Design review: a three-helix minibinder against a plant receptor-like kinase

A phenylalanine near the start of the target chain is the landmark of this site, and four side chains of the starting binder already rest against it. The target is a putative leucine-rich repeat receptor-like protein kinase from the fabids, and the sequence used may be only one domain of it. The binder is a 77-residue minibinder. All structures and all effects on binding described here were computed with a structure prediction model; none were measured.

Target sequence: MKVTEKCDVYSFGVVSLELLMGKHPQELLLSLQSGEDIDMLLTDVLDKRPAPPAGPVEQSLVLATSLSLACIHENPISRPTMHQVAAQLSAASTHMSPPASFHTLTLRNLMDML
Starting binder sequence: MKEEQVLLLAKIIGVLFEAASLISSKASKKEKKKAVKELEELLEEVEEKHKKGEVSSSIEKAAKEAYEIAKEKLEKQ

Folding the sequences together gives this model.
Amino acid sequence: MKVTEKCDVYSFGVVSLELLMGKHPQELLLSLQSGEDIDMLLTDVLDKRPAPPAGPVEQSLVLATSLSLACIHENPISRPTMHQVAAQLSAASTHMSPPASFHTLTLRNLMDML
Amino acid sequence: MKEEQVLLLAKIIGVLFEAASLISSKASKKEKKKAVKELEELLEEVEEKHKKGEVSSSIEKAAKEAYEIAKEKLEKQ
Repeated sequence: MKVTEKCDVYSFGVVSLELLMGKHPQELLLSLQSGEDIDMLLTDVLDKRPAPPAGPVEQSLVLATSLSLACIHENPISRPTMHQVAAQLSAASTHMSPPASFHTLTLRNLMDML
Repeated sequence: MKEEQVLLLAKIIGVLFEAASLISSKASKKEKKKAVKELEELLEEVEEKHKKGEVSSSIEKAAKEAYEIAKEKLEKQ
């Protein structure tokens, strides 16, 4: 059960990335394992439709992406539990102070937030 | 991506992980079934929006995958 929970977290992380990107994240997963693309901009990873300028929406995307990236960590011990992810997503802190600029955030920035 | 689509996406991800957390916990079977039913209701909403062109096929497919994963895990307990 506990070992399978960490495998389940990875699977749900992949599905969450697919939702965020609008496509299956296979190429991103491979790039992250090699470390080659962590300087990629968040805006380049997300579905390419323009987002409206709104702080709460941007914060929600940052949090969801950061947690999803943590779920796909190569080392299962480093992955959050599903409970930890759900708790962070459901917190009323969707109004947290944003990082300096949404359009300059990189995947490295998001991975370092956790 | 329009604000409404982003908020729906965030809701889908939140509900998905909440349901998965409950299914993986020592919660009662009744609570686990309720969580899966909430995913089913959300999937129905996503399917309706997809028919109206408000949600992409990729989002609908991912939501279906999330629901099937959660349902399969509940049934295997």

That phenylalanine is the target's F12. In the starting design it was met by the binder's L16, F17 and A20 from helix 1 and by I69 from helix 3. Around it, helix 1 of the binder ran along a greasy strip that included the target's L19, L20, V57 and L61. At the edges, the binder's S58 hydrogen-bonded to the backbone of the target's G22, and its K73 formed a salt bridge with the target's D8. Each step below was compared with the current lead, which at first was this starting design.

The first step was E18R, on helix 1 of the binder. When this replacement was applied, contact with the target was predicted to persist essentially unchanged, and the current lead stayed as it was. The binder's E18 had only grazed the target's A86, and R18 did the same. Reversing a charge probably mattered little here because the side chain had so little to do with the target.

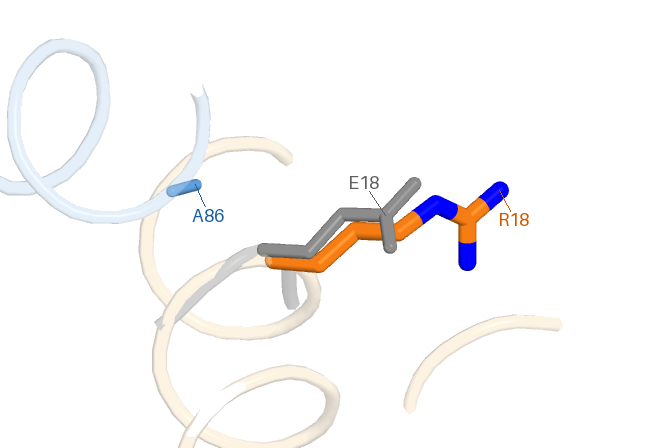
The E18R replacement on the binder, with the old side chain in gray, the new one in orange and the target's A86 in blue. Dashes in these pictures mark polar contacts in a single prediction; the text follows the consensus of the predictions, so the two can differ.

The next step was I69L, on helix 3. Upon this replacement, the complex was predicted to form far more readily, and I69L became the current lead. The binder's I69 had touched the target's F12; L69 touched both F12 and S11. The binder's I23, A70 and K73 also gained contact with F12, while L9 lost the target's L20. The fuller cover around F12 is a likely reason for the gain.

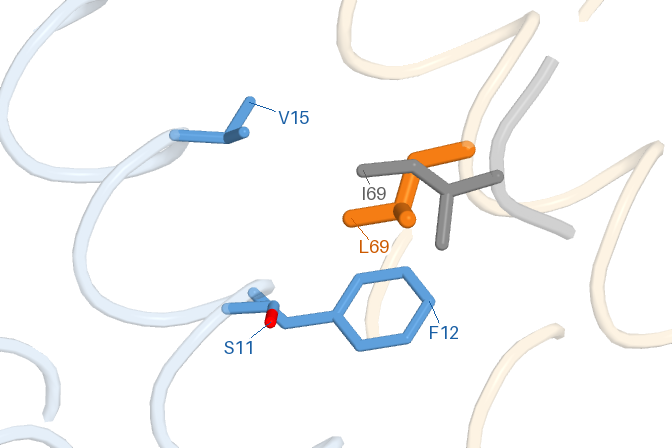
The I69L replacement on the binder, near the target's S11, F12 and V15.

Three replacements came together in the following step: E3L and L7M on helix 1, and A63L on helix 3. For the binder carrying them, association with the target was predicted to be strongly disfavored relative to the current lead, which was kept. L3 still lay against the target's V57, M7 held it more loosely than L7 had, and L63 only brushed L19, as A63 had. The binder's I23 and K73 lost F12, though I12 gained L19. The loss cannot be assigned to any one of the three.

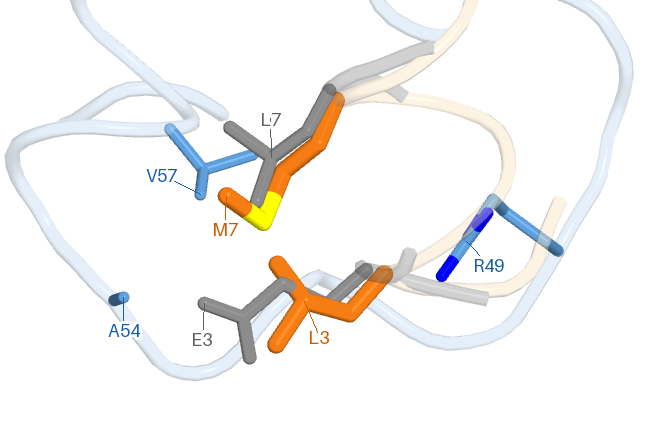
The E3L and L7M replacements on the binder, near the target's R49, A54 and V57.

I13S, on helix 1, was tried next. Flag on I13S: a large predicted affinity loss, so the current lead stood. I13 had sat against the target's S16 and L20; S13 hydrogen-bonded to S16 but no longer covered L20. Elsewhere, contacts from the binder's E3 to V57, F17 to A86 and S21 to H83 disappeared. A small polar side chain was probably a poor substitute for a greasy one beside L20.

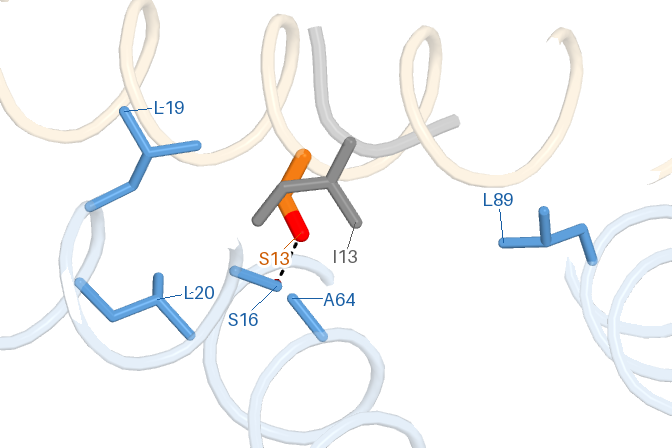
The I13S replacement on the binder, near the target's S16, L19, L20, A64 and L89.

The step after that was K2I, in the loop ahead of helix 1. Versus the current lead, the K2I variant was predicted to be much the weaker binder, and it was not carried forward. K2 had made no lasting contact, whereas I2 lay against the target's P50 and A51. In exchange, the binder's M1 lost D47, E3 lost V57 and I23 lost F12. The new greasy contact apparently did not make up for those losses.

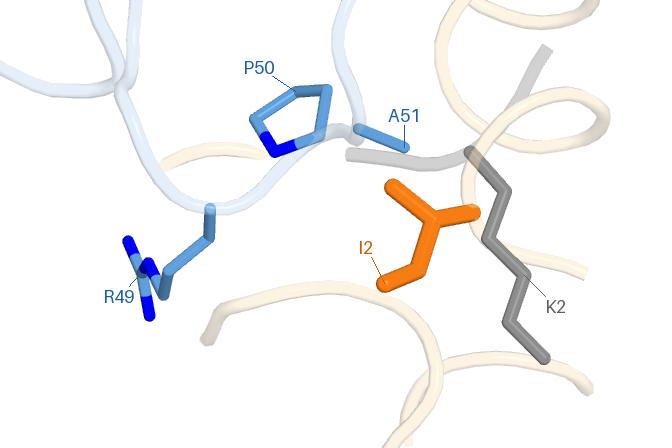
The K2I replacement on the binder, near the target's R49, P50 and A51.

A20V followed, on helix 1. When it was applied, contact with the target was predicted to weaken greatly, and the current lead remained. A20 had nestled against the target's F12 and M82. With V20 the model gave no placement it could trust, so there are no new contacts to compare. The added bulk may have been too much for the space beside those two large side chains.

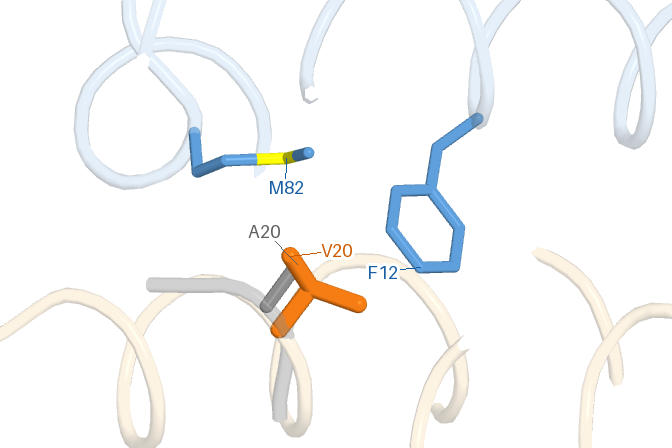
The A20V replacement on the binder, near the target's F12 and M82.

The next step was A66K, on helix 3. Upon this replacement, the complex was predicted to form far less readily, and the current lead was retained. A66 had only skimmed the target's V15, and K66 again left the model without a dependable placement. A long, charged side chain was probably unwelcome so close to a greasy valine.

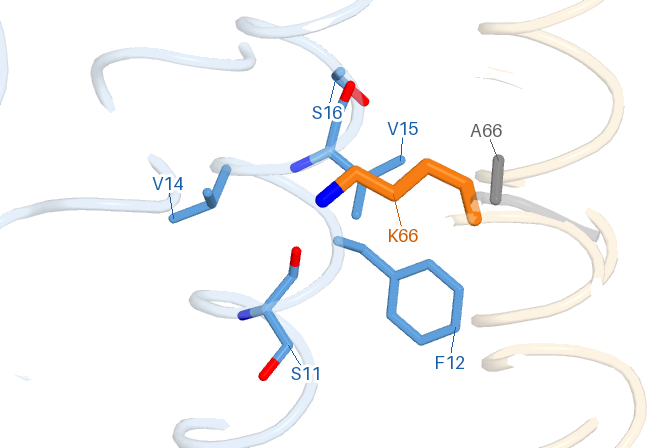
The A66K replacement on the binder, with the variant laid onto the earlier design's pose, near the target's S11, F12, V14, V15 and S16.

Another combined step joined E3V and S21V on helix 1 with S58K at the start of helix 3. For the binder carrying all three, association with the target was predicted to be strongly disfavored relative to the current lead, which did not change. V3 kept V57, and V21 kept M82 and H83. K58 still touched G22 but lost the hydrogen bond that S58 had made to its backbone. F17 also lost A86, and A70 lost F12. The missing hydrogen bond may have contributed, but the step does not separate the three.

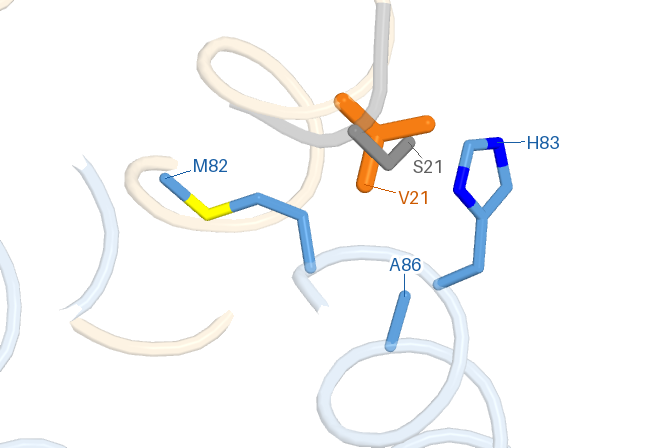
The S21V replacement on the binder, near the target's M82, H83 and A86.

A63I, on helix 3, was then tested alone. Flag on A63I: a large predicted affinity loss, and the current lead was kept. Both A63 and I63 did little more than brush the target's L19. The binder's I12 gained L19, but I23 and K73 lost F12. The larger side chain may have disturbed the fit around it without earning a real contact of its own.

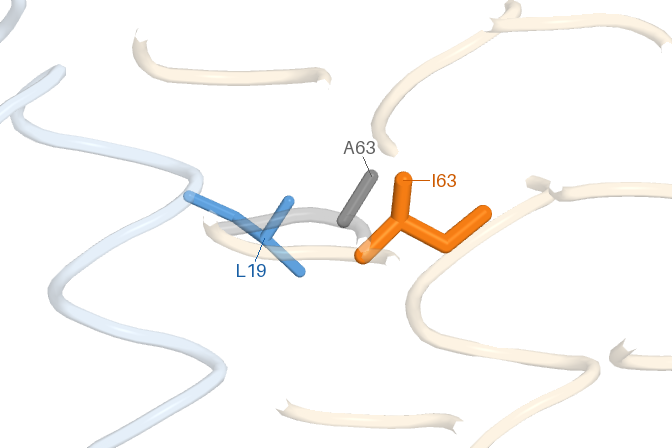
The A63I replacement on the binder, near the target's L19.

A62K, the neighboring position on helix 3, came next. Versus the current lead, the A62K variant was predicted to be much the weaker binder, and it was set aside. K62 touched the target's E18 and L19, just as A62 had. The binder's M1 gained a backbone-to-backbone hydrogen bond with P50, and S21 gained one with H83, but S58 lost G22 entirely and I23 lost F12. Since lysine and the target's E18 carry opposite charges, the size of the drop is not well explained by the contacts.

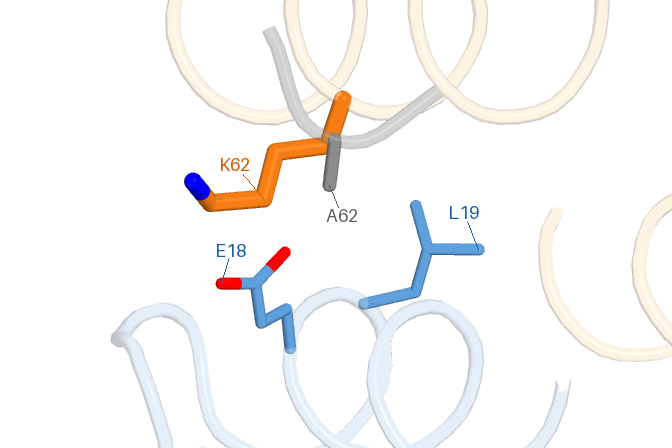
The A62K replacement on the binder, near the target's E18 and L19.

The following step combined I13V and A20L on helix 1 with S58V on helix 3. When they were applied together, contact with the target was predicted to weaken greatly, and the current lead held. Before the change, I13 had covered S16 and L20, A20 had met F12 and M82, and S58 had bonded to the backbone of G22. Afterward none of the three new side chains had a trustworthy placement, so the contacts cannot say which replacement did the harm.

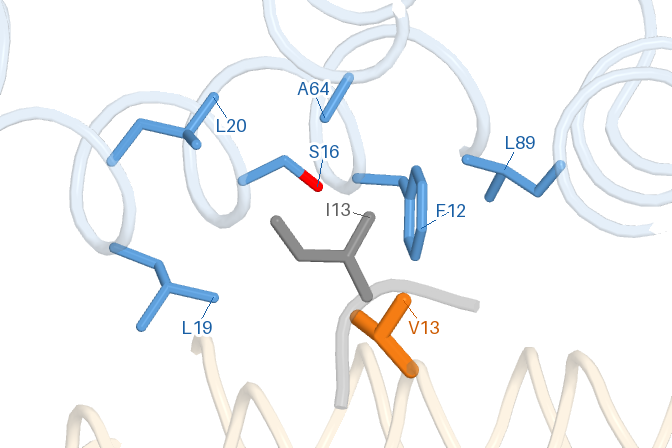
The I13V replacement on the binder, near the target's F12, S16, L19, L20, A64 and L89.

Next was A10I, on helix 1. Upon this replacement, the complex was predicted to form more readily, and A10I joined I69L in the current lead. A10 had just reached the target's S60, while I10 lay against both S60 and L61. The binder's I13 also picked up L19. A larger greasy side chain beside L61 plausibly accounts for the improvement.

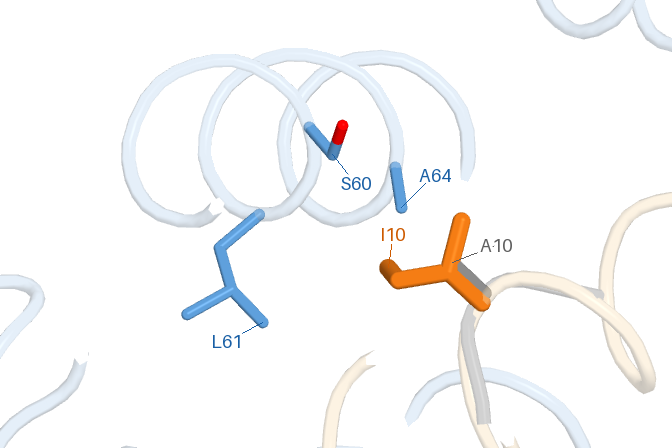
The A10I replacement on the binder, near the target's S60, L61 and A64.

A further combined step brought A20G and S24Q on helix 1 together with A62Y on helix 3. For the binder carrying them, association with the target was predicted to be favored over the current lead, and all three were carried forward. G20 kept only a light touch on F12 and M82. Q24 hydrogen-bonded to the backbone of the target's E5 and also touched M82, where S24 had hardly met E5. Y62 kept E18 and L19, added G22 and K23, and hydrogen-bonded to the backbone of H24. The binder's I13 lost L19 and I23 lost F12. The new contacts of Q24 and Y62 are the likelier sources of the gain, though neither was tested alone.

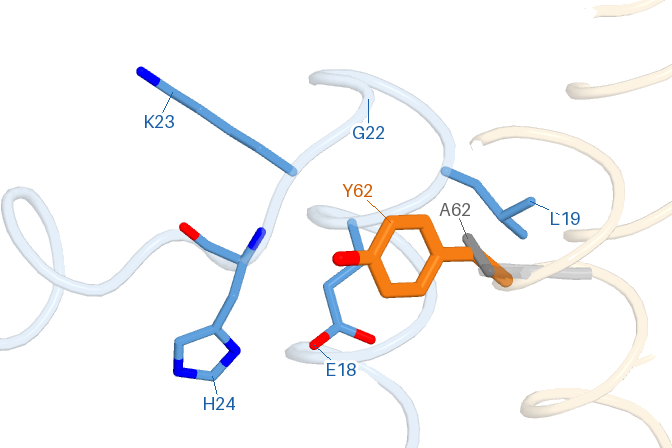
The A62Y replacement on the binder, near the target's E18, L19, G22, K23 and H24.

I13R, on helix 1, was the next step. Flag on I13R: a large predicted affinity loss, with the current lead unchanged. R13 hydrogen-bonded to the target's S16 and reached A64 and L89, but it gave up L20. The binder's I10 lost L61 and Y62 lost G22. Placing a positive charge among greasy side chains was probably costly.

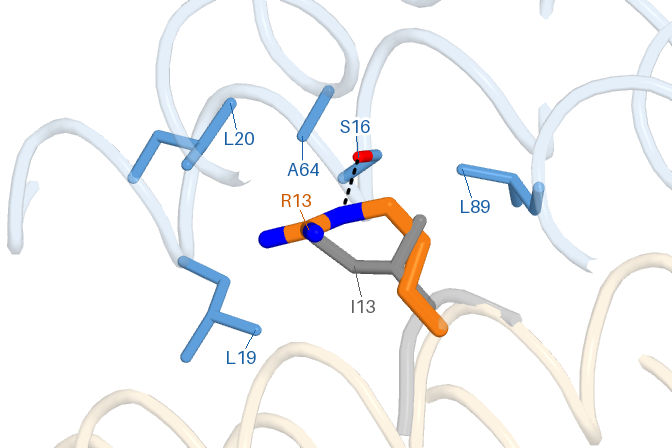
The I13R replacement on the binder, near the target's S16, L19, L20, A64 and L89.

L9I, also on helix 1, came after it. Versus the current lead, the L9I variant was predicted to be about an equally good binder, and the lead was left alone. L9 had touched the target's L19; I9 touched L19 and L20, and I12 gained L19 as well. Against that, S58 lost its hydrogen bond to the backbone of G22. Swapping one greasy side chain for another of the same size probably changed little.

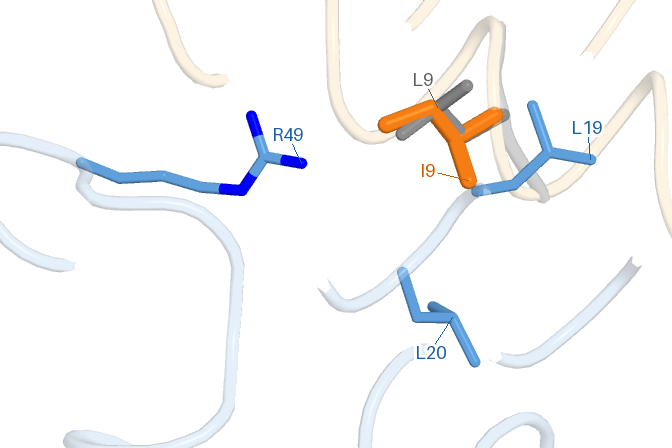
The L9I replacement on the binder, near the target's L19, L20 and R49.

The step that followed was S56T, in the loop before helix 3. When it was applied, contact with the target was predicted to strengthen, and S56T entered the current lead. Neither S56 nor T56 made a lasting contact of its own. Nearby, S58 exchanged its bond to the backbone of G22 for a hydrogen bond with R49, K2 settled against P50, and I10 lost L61. These mixed shifts do not clearly explain the gain.

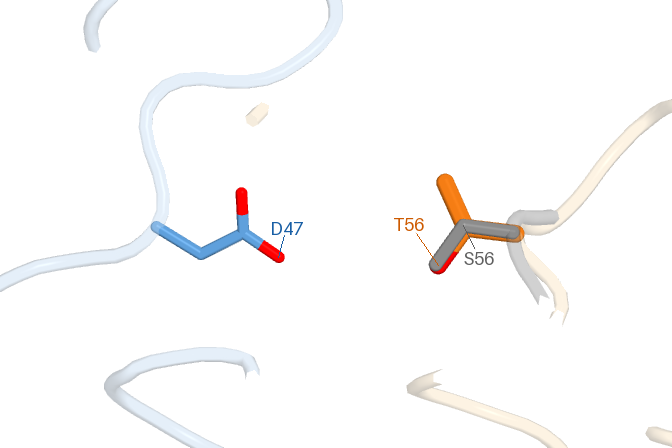
The S56T replacement on the binder, near the target's D47.

That variant was the best overall, and it was predicted to bind far better than the starting design. It carries A10I, A20G, S24Q, S56T, A62Y and I69L.

Final binder sequence: MKEEQVLLLIKIIGVLFEAGSLIQSKASKKEKKKAVKELEELLEEVEEKHKKGEVTSSIEKYAKEAYELAKEKLEKQ

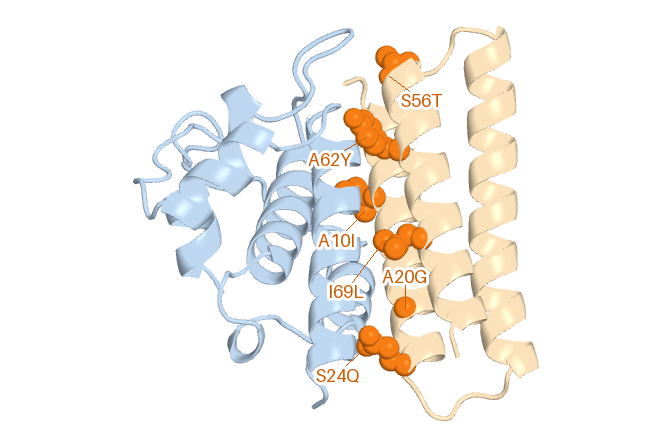
The whole final complex, with the target in pale blue, the binder in pale orange and the side chains that differ from the start shown as orange spheres.

Taken together, the predictions favor a binder that covers the target's F12 with greasy side chains, here L16, F17 and L69, with leucine preferred to isoleucine at position 69. Position 13 should stay isoleucine beside the target's L20: serine and arginine each cost a great deal, and valine was tried only in a failing group. Position 10 rewards a larger greasy residue near S60 and L61, while position 9 accepts leucine or isoleucine.

Position 20 seems to want a very small residue. Valine alone was far worse, leucine failed in a group, and glycine appeared in a group that improved. Positions 63 and 66 are best left as alanine, since isoleucine at 63 and lysine at 66 were each strongly disfavored. At position 62 lysine did badly, while tyrosine, which can bond to the backbone of H24, came in with an improving group; glutamine at 24, reaching the backbone of E5, shares that credit and that doubt.

At the edges, the predictions favor keeping lysine at position 2 rather than isoleucine, and serine at 58, although its replacements were tried only in groups. K73 should keep its salt bridge with the target's D8, a contact no step tested directly. The main things to avoid are charge or lost greasy cover beside L20, and added bulk where helix 1 or helix 3 already sits close to the target.